# Minibinder variants against a Pseudomonadaceae XRE family transcriptional regulator

The site on this XRE family transcriptional regulator from Pseudomonadaceae posed a problem of mixed chemistry. Aromatic and aliphatic side chains lay beside charged ones and a polar loop, so a binder had to cover nonpolar surface without taking water from polar groups and leaving them unpaired.

Target sequence: MSATDLPKKLDELLGSGMTYKAIAERAKCDVSTVFRIRNGQISNPSYVAGTAIDQMHAELTKNGKQSLKKSAA

Starting design, a minibinder of 88 residues: SPELQRLSSEVRSKVPDVGEKAAKEVDGLPKAEAIKVARRSMKEVLKILAKYSKKFDKLSPSSKRKGKRLVARLREQSAQFLQDLLNQ

Here is the predicted structure of the unmutated complex.
Amino acid sequence: MSATDLPKKLDELLGSGMTYKAIAERAKCDVSTVFRIRNGQISNPSYVAGTAIDQMHAELTKNGKQSLKKSAA
Amino acid sequence: SPELQRLSSEVRSKVPDVGEKAAKEVDGLPKAEAIKVARRSMKEVLKILAKYSKKFDKLSPSSKRKGKRLVARLREQSAQFLQDLLNQ
Repeated sequence: MSATDLPKKLDELLGSGMTYKAIAERAKCDVSTVFRIRNGQISNPSYVAGTAIDQMHAELTKNGKQSLKKSAA
Repeated sequence: SPELQRLSSEVRSKVPDVGEKAAKEVDGLPKAEAIKVARRSMKEVLKILAKYSKKFDKLSPSSKRKGKRLVARLREQSAQFLQDLLNQ
């Protein structure tokens, strides 16, 4: 379940102004790994990366910035 | 459609491989040189996407639409990824 939601969560994180580098640093993986997760290539992301992405997204949702319907891209 | 799934899996593998090489190559480069790598890498991505777009054109209308949507998403995602490498 969380693996199939990760591309959408990454879309929202990147749309909020986060960079691939910032996400990769918190996820403790390469920027290319974040890119692969975003495009749906990785069927089995690492526990650390998946958990970090979930936590970053939860932080974004708690702050309510996602609900403003603002497209930064 | 098994053909749609096969082609989609192939392009989803080939495009991030270009991104990975670009990320490794720009590491430690001055920004002017990193821009050249990103532009060259994006050109390679566009060549791959054009090949798969032509392959999707031969599928049923429903599968063609889905494949073209994937091409468009990968193009946008790749451009954003490569640009982000330059801003970090």

All structures and binding outcomes here were predicted by a computer model of the interface, and none was measured.

In the starting design, the binder's first helix lay against target Ser32, Phe35, Arg36 and Asn39. Its third helix ran from target Asp11, Arg38 and Asn39 across to Phe35, Val31 and Tyr20. All mutations were in the binder, and each variant was made from, and compared with, the best design so far.

1. Phe81 to Ser scored far below the starting design. From the binder's third helix, Phe81 had rested against target Tyr20, Val31 and Phe35, and with serine there the binder could not be placed reliably on the target. A small hydroxyl side chain cannot cover the surface that a phenyl ring does, so the mutation probably removed a hydrophobic anchor. Phe81 was retained.

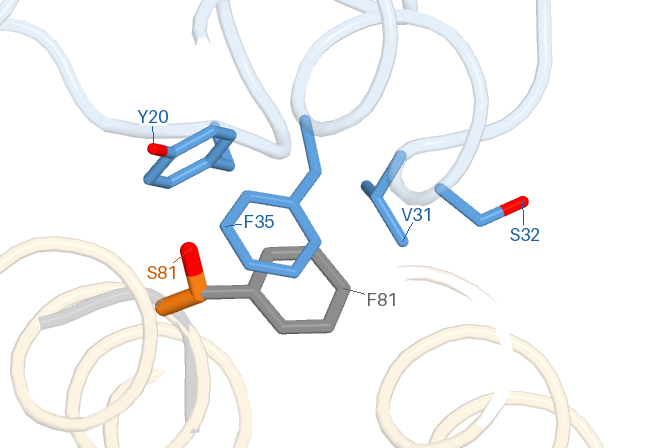
Phe81 to Ser, overlaid on the earlier design's pose, with the old side chain in gray, the new one in orange and target Tyr20, Val31, Ser32 and Phe35 in blue. Each close-up shows one of several predicted models, with close polar atoms joined by dashes; the text follows the consensus of the predictions, so the two can differ.

2. Val26 to Met, Gln77 to Met and Gln80 to Glu together were computed to be strongly favorable. On the binder's third helix, Gln80 had hydrogen bonded to target Arg38, and glutamate turned that contact into a salt bridge. Met77 lay against target Arg38 and Asn39 as glutamine had, but offered a less polar surface. Position 26, in the first helix, made no consistent contact with the target before or after. Charge pairing and nonpolar packing were both plausible contributors, although this variant could not separate them. All three mutations were carried forward.

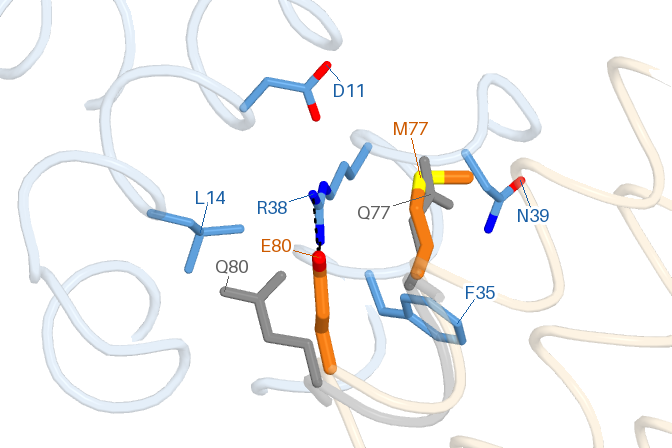
Gln77 to Met and Gln80 to Glu, with target Asp11, Leu14, Phe35, Arg38 and Asn39.

3. Met77 to Leu scored above the best design so far. Both side chains sat against target Arg38 and Asn39, so the contacts alone did not explain the gain. Leucine has fewer rotatable bonds than methionine and may have given up less freedom in settling against the same surface. Leu77 was kept.

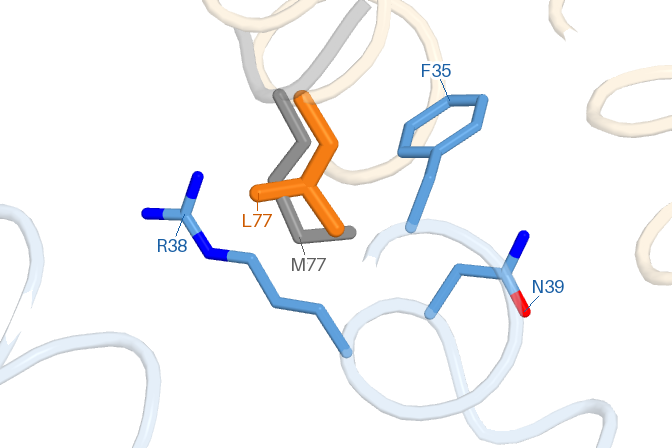
Met77 to Leu, beside target Phe35, Arg38 and Asn39.

4. Glu80 to Lys was computed to be strongly unfavorable. The salt bridge to target Arg38 disappeared, and the lysine found no lasting partner. Reversing the charge probably replaced an attraction with a repulsion, which suggested that this part of the target suited an acidic neighbor. Glu80 stayed.

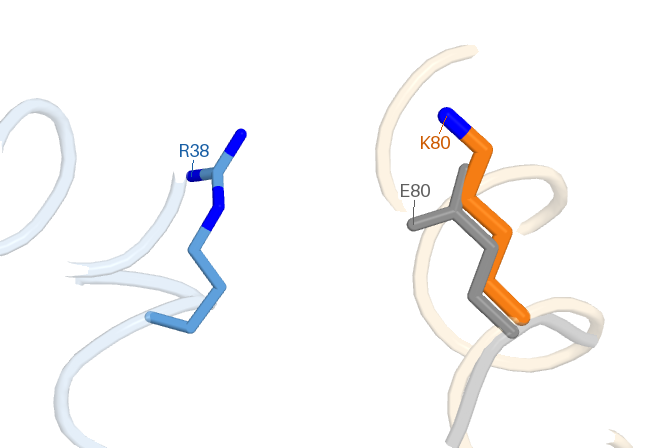
Glu80 to Lys, shown with target Arg38.

5. With Asp84 to Ile, the variant scored far below the best design so far. In that design Asp84, late in the binder's third helix, lay against target Thr19 and Tyr20 and hydrogen bonded to the Tyr20 backbone. Isoleucine still touched Tyr20 but lost both the Thr19 contact and the hydrogen bond. Its hydrocarbon side chain may have left a target backbone group without a partner, and the mutation was dropped.

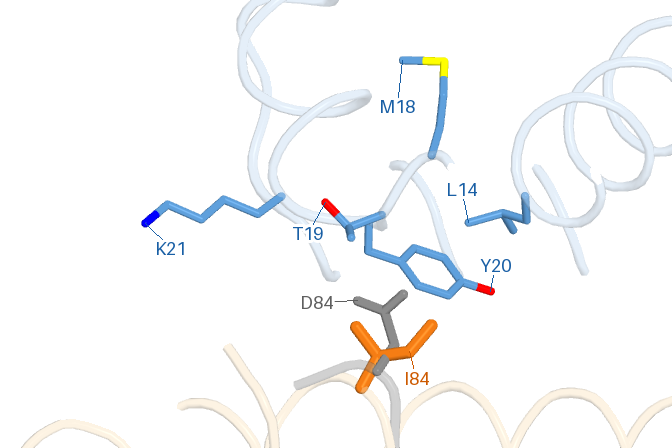
Asp84 to Ile, among target Leu14, Met18, Thr19, Tyr20 and Lys21.

6. Arg12 to Gly was computed to be unfavorable. From the binder's first helix, Arg12 had hydrogen bonded to the backbone of target Asn39 and leaned on Gly40 in the adjoining loop. Glycine only grazed target Gln41. Losing the side chain that reached this backbone was the likely cost, perhaps along with some helix stability. Arg12 was retained.

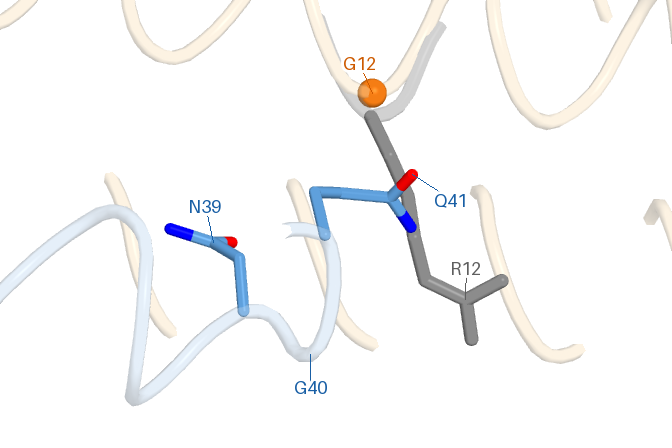
Arg12 to Gly, near target Asn39, Gly40 and Gln41.

7. Arg12 to Asn scored below the best design so far. Asparagine made only faint contact with target Asn39 and Gln41, and it reproduced neither the backbone hydrogen bond nor the contact with target Gly40. Its amide can donate hydrogen bonds but sits on a much shorter side chain, so polarity without reach appeared insufficient. The mutation was not kept.

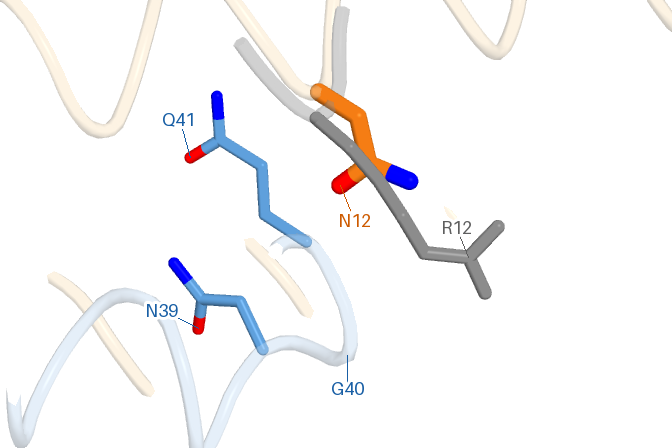
Arg12 to Asn, with target Asn39, Gly40 and Gln41.

8. The computed effect of Arg12 to Ile was unfavorable. Isoleucine settled against target Gln41, giving up the hydrogen bond to the Asn39 backbone and the contact with Gly40. A minimal, a polar and a hydrophobic replacement had each lost those interactions, which pointed to arginine's combination of length and hydrogen bond donors. Arg12 again stayed.

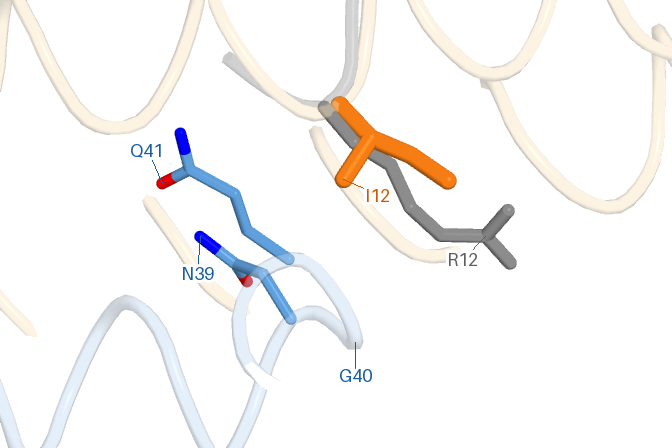
Arg12 to Ile, beside target Asn39, Gly40 and Gln41.

9. Asp84 to Met scored below the best design so far. Methionine lay against target Tyr20 and reached Val31, while binder Phe81 gained a contact with target Ser32. However, the contact with target Thr19 and the hydrogen bond to the Tyr20 backbone were gone. The extra packing may explain why methionine cost less than isoleucine, but neither matched aspartate, which remained in place.

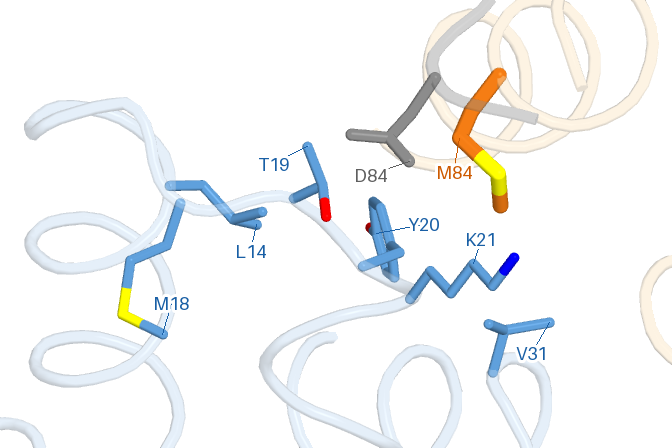
Asp84 to Met, among target Leu14, Met18, Thr19, Tyr20, Lys21 and Val31.

10. The combination of Pro16 to Tyr, Ser78 to Lys and Phe81 to Val was computed to be strongly unfavorable. Binder Pro16 had rested on target Phe35 and Arg36, Ser78 had brushed Phe35, and Phe81 had covered target Tyr20, Val31 and Phe35. The variant had no dependable binding arrangement from which to read new contacts. Losing the ring at position 81 echoed variant 1, but all three mutations surrounded target Phe35, and none could be blamed alone. All were discarded.

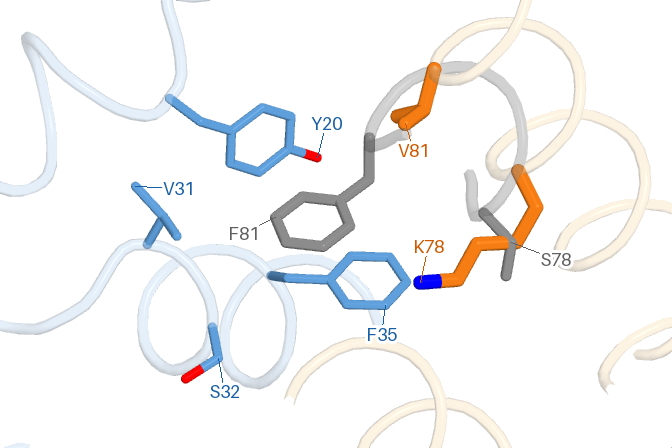
Phe81 to Val and Ser78 to Lys, overlaid on the earlier design's pose, with target Tyr20, Val31, Ser32 and Phe35.

11. Leu85 to Glu scored below the best design so far. Near the end of the binder's third helix, either residue only skimmed target Val31, so the contacts offered no clear explanation. A carboxylate may have been poorly suited to the edge of a hydrophobic patch, or to a place next to the binder's own Asp84. Leu85 was retained.

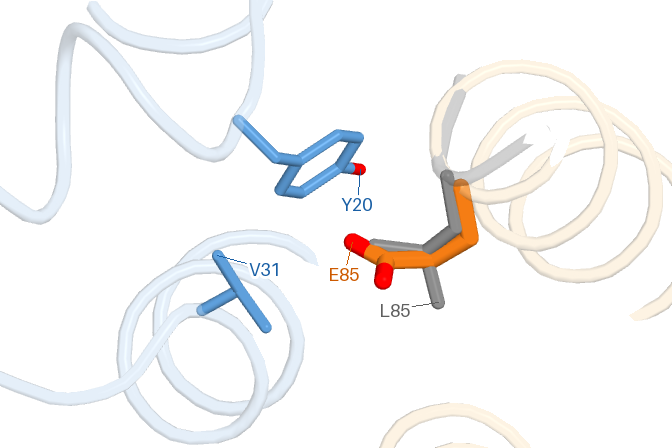
Leu85 to Glu, near target Tyr20 and Val31.

12. Ser78 to Thr scored about level with the best design so far. At this third-helix position, both side chains made only glancing contact with target Phe35. Threonine keeps the hydroxyl and adds a methyl group, which apparently neither filled useful space nor got in the way. The design kept Ser78.

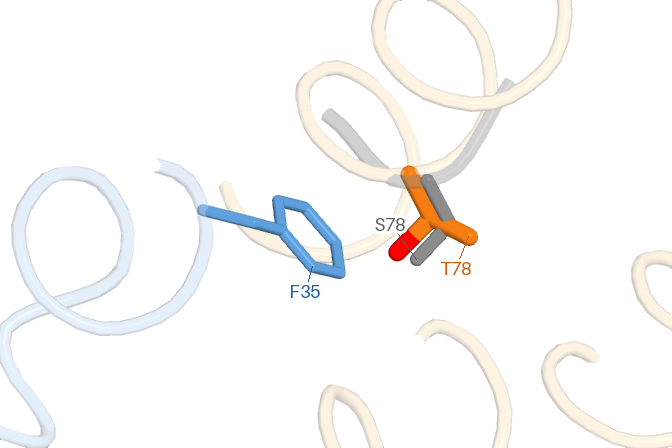
Ser78 to Thr, beside target Phe35.

13. Made together, Pro16 to Tyr, Asp17 to Val and Asp84 to Lys scored far below the best design so far. Tyr16 touched target Ser32 and Arg36, where proline had touched Phe35 and Arg36. Val17 lost aspartate's salt bridge to target Arg36 and made no stable contact. Lys84 stayed against target Tyr20, but traded Thr19 and the Tyr20 backbone for packing and a backbone hydrogen bond at target Leu14. Elsewhere, binder Glu20 lost its salt bridge to target Arg36, and binder Leu74 came away from target Asn39. The disturbance spanned both contacting helices and could not be assigned to one mutation. None was carried forward.

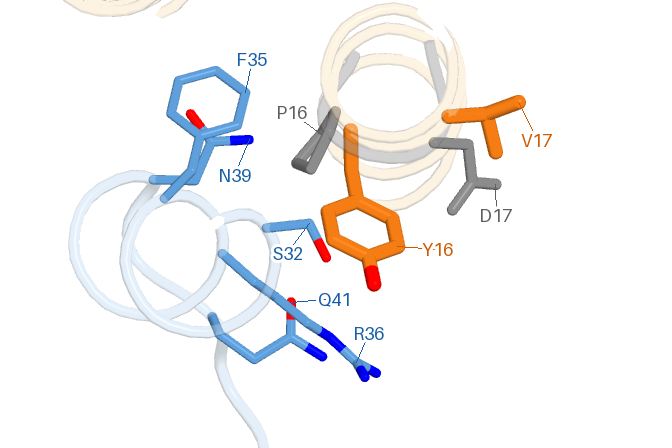
Pro16 to Tyr and Asp17 to Val, with target Ser32, Phe35, Arg36, Asn39 and Gln41.

14. Pro16 to Gly was computed to be favorable. Proline's packing against target Phe35 and Arg36 gave way to a hydrogen bond between the glycine backbone and Arg36. Nearby, binder Arg12 gained packing against target Asn39, and binder Val15 against target Phe35. Removing the proline ring may have let this stretch of the first helix fit more closely to the target. Gly16 became part of the best design so far.

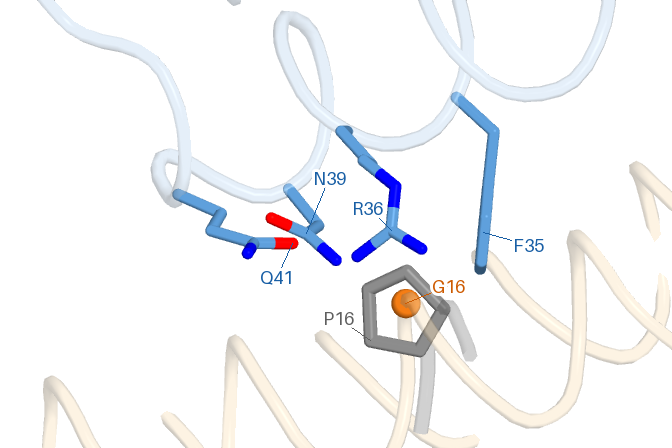
Pro16 to Gly, near target Phe35, Arg36, Asn39 and Gln41.

15. Asp17 to Trp, Glu20 to Trp and Ser78 to Trp were jointly computed to be strongly unfavorable. The three rings lay against target Arg36, Ser32 and Phe35, respectively. Binder Ser13 also gained contact with target Gln41, and binder Phe81 with target Ser32. Against this, target Arg36 lost both salt bridges and its hydrogen bond to binder Gly16. Added packing thus did not ensure better predicted binding, although the cost of bulk could not be separated from that of the lost polar contacts. The variant was set aside.

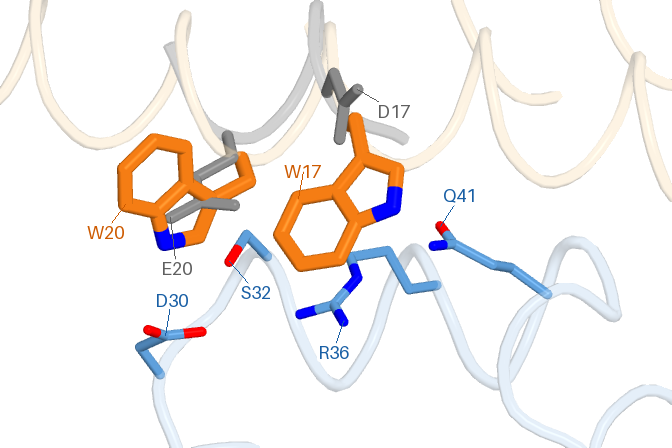
Glu20 to Trp and Asp17 to Trp, with target Asp30, Ser32, Arg36 and Gln41.

16. Glu20 to Val was computed to be roughly neutral. Valine kept the contact with target Ser32 but lost the salt bridge to target Arg36, which also lost its links to binder Gly16 and Asp17. Binder Arg12 no longer packed against target Asn39. Meanwhile, binder Phe81 and Leu85 gained packing against target Ser32 and Val31, respectively. These gains may have offset the losses, and the result suggested that the polar contacts to Arg36 were replaceable. Glu20 was retained.

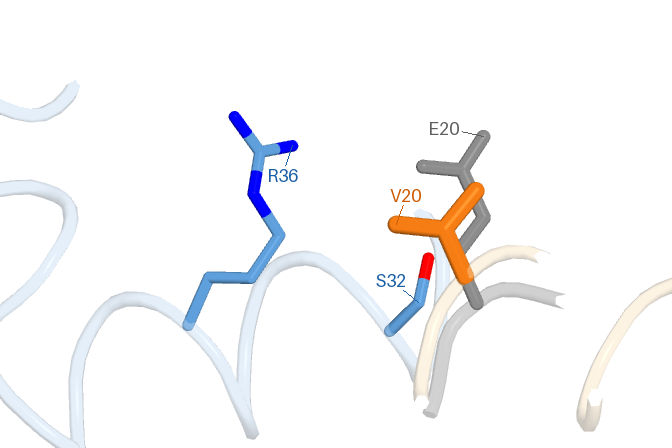
Glu20 to Val, beside target Ser32 and Arg36.

The best design overall was variant 14, which differed from the start by Pro16 to Gly, Val26 to Met, Gln77 to Leu and Gln80 to Glu. It scored far above the starting design, and its interface was predicted with confidence.

Final sequence: SPELQRLSSEVRSKVGDVGEKAAKEMDGLPKAEAIKVARRSMKEVLKILAKYSKKFDKLSPSSKRKGKRLVARLRELSAEFLQDLLNQ

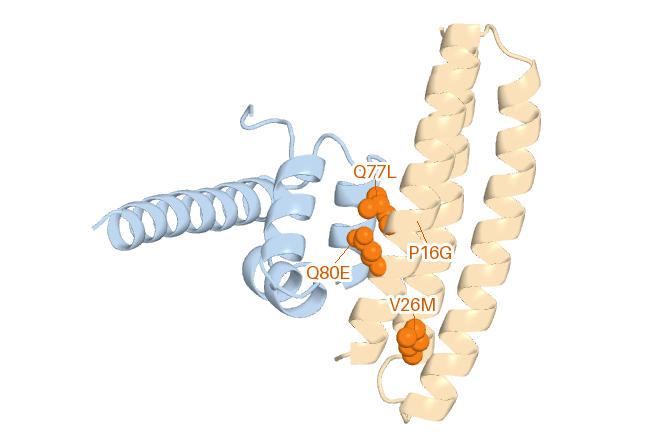
The whole final complex, with the target in pale blue, the binder in pale orange and the side chains that differ from the start as orange spheres.

Taken together, the predictions favored a hydrophobic center flanked by well-placed polar groups. On the binder's third helix, this meant phenylalanine at 81 over target Tyr20, Val31 and Phe35, leucine at 77 against target Arg38 and Asn39, an acidic residue at 80 paired with target Arg38, and aspartate at 84 bonded to the target's Tyr20 backbone. On the first helix, they favored the long donor arginine at 12, reaching the backbone of target Asn39, and glycine over proline at 16. Binder Asp17 and Glu20 paired with target Arg36, though valine was tolerated at 20, as was threonine at 78. Binder Val15, Arg73, Leu74 and Gln88 also made contacts but were never varied.

The predictions disfavored serine in place of the ring at binder position 81, a positive charge at 80, hydrophobic replacements at 84, shorter side chains at 12 and glutamate at 85. They also went against loading positions 17, 20 and 78 with large aromatic rings at once.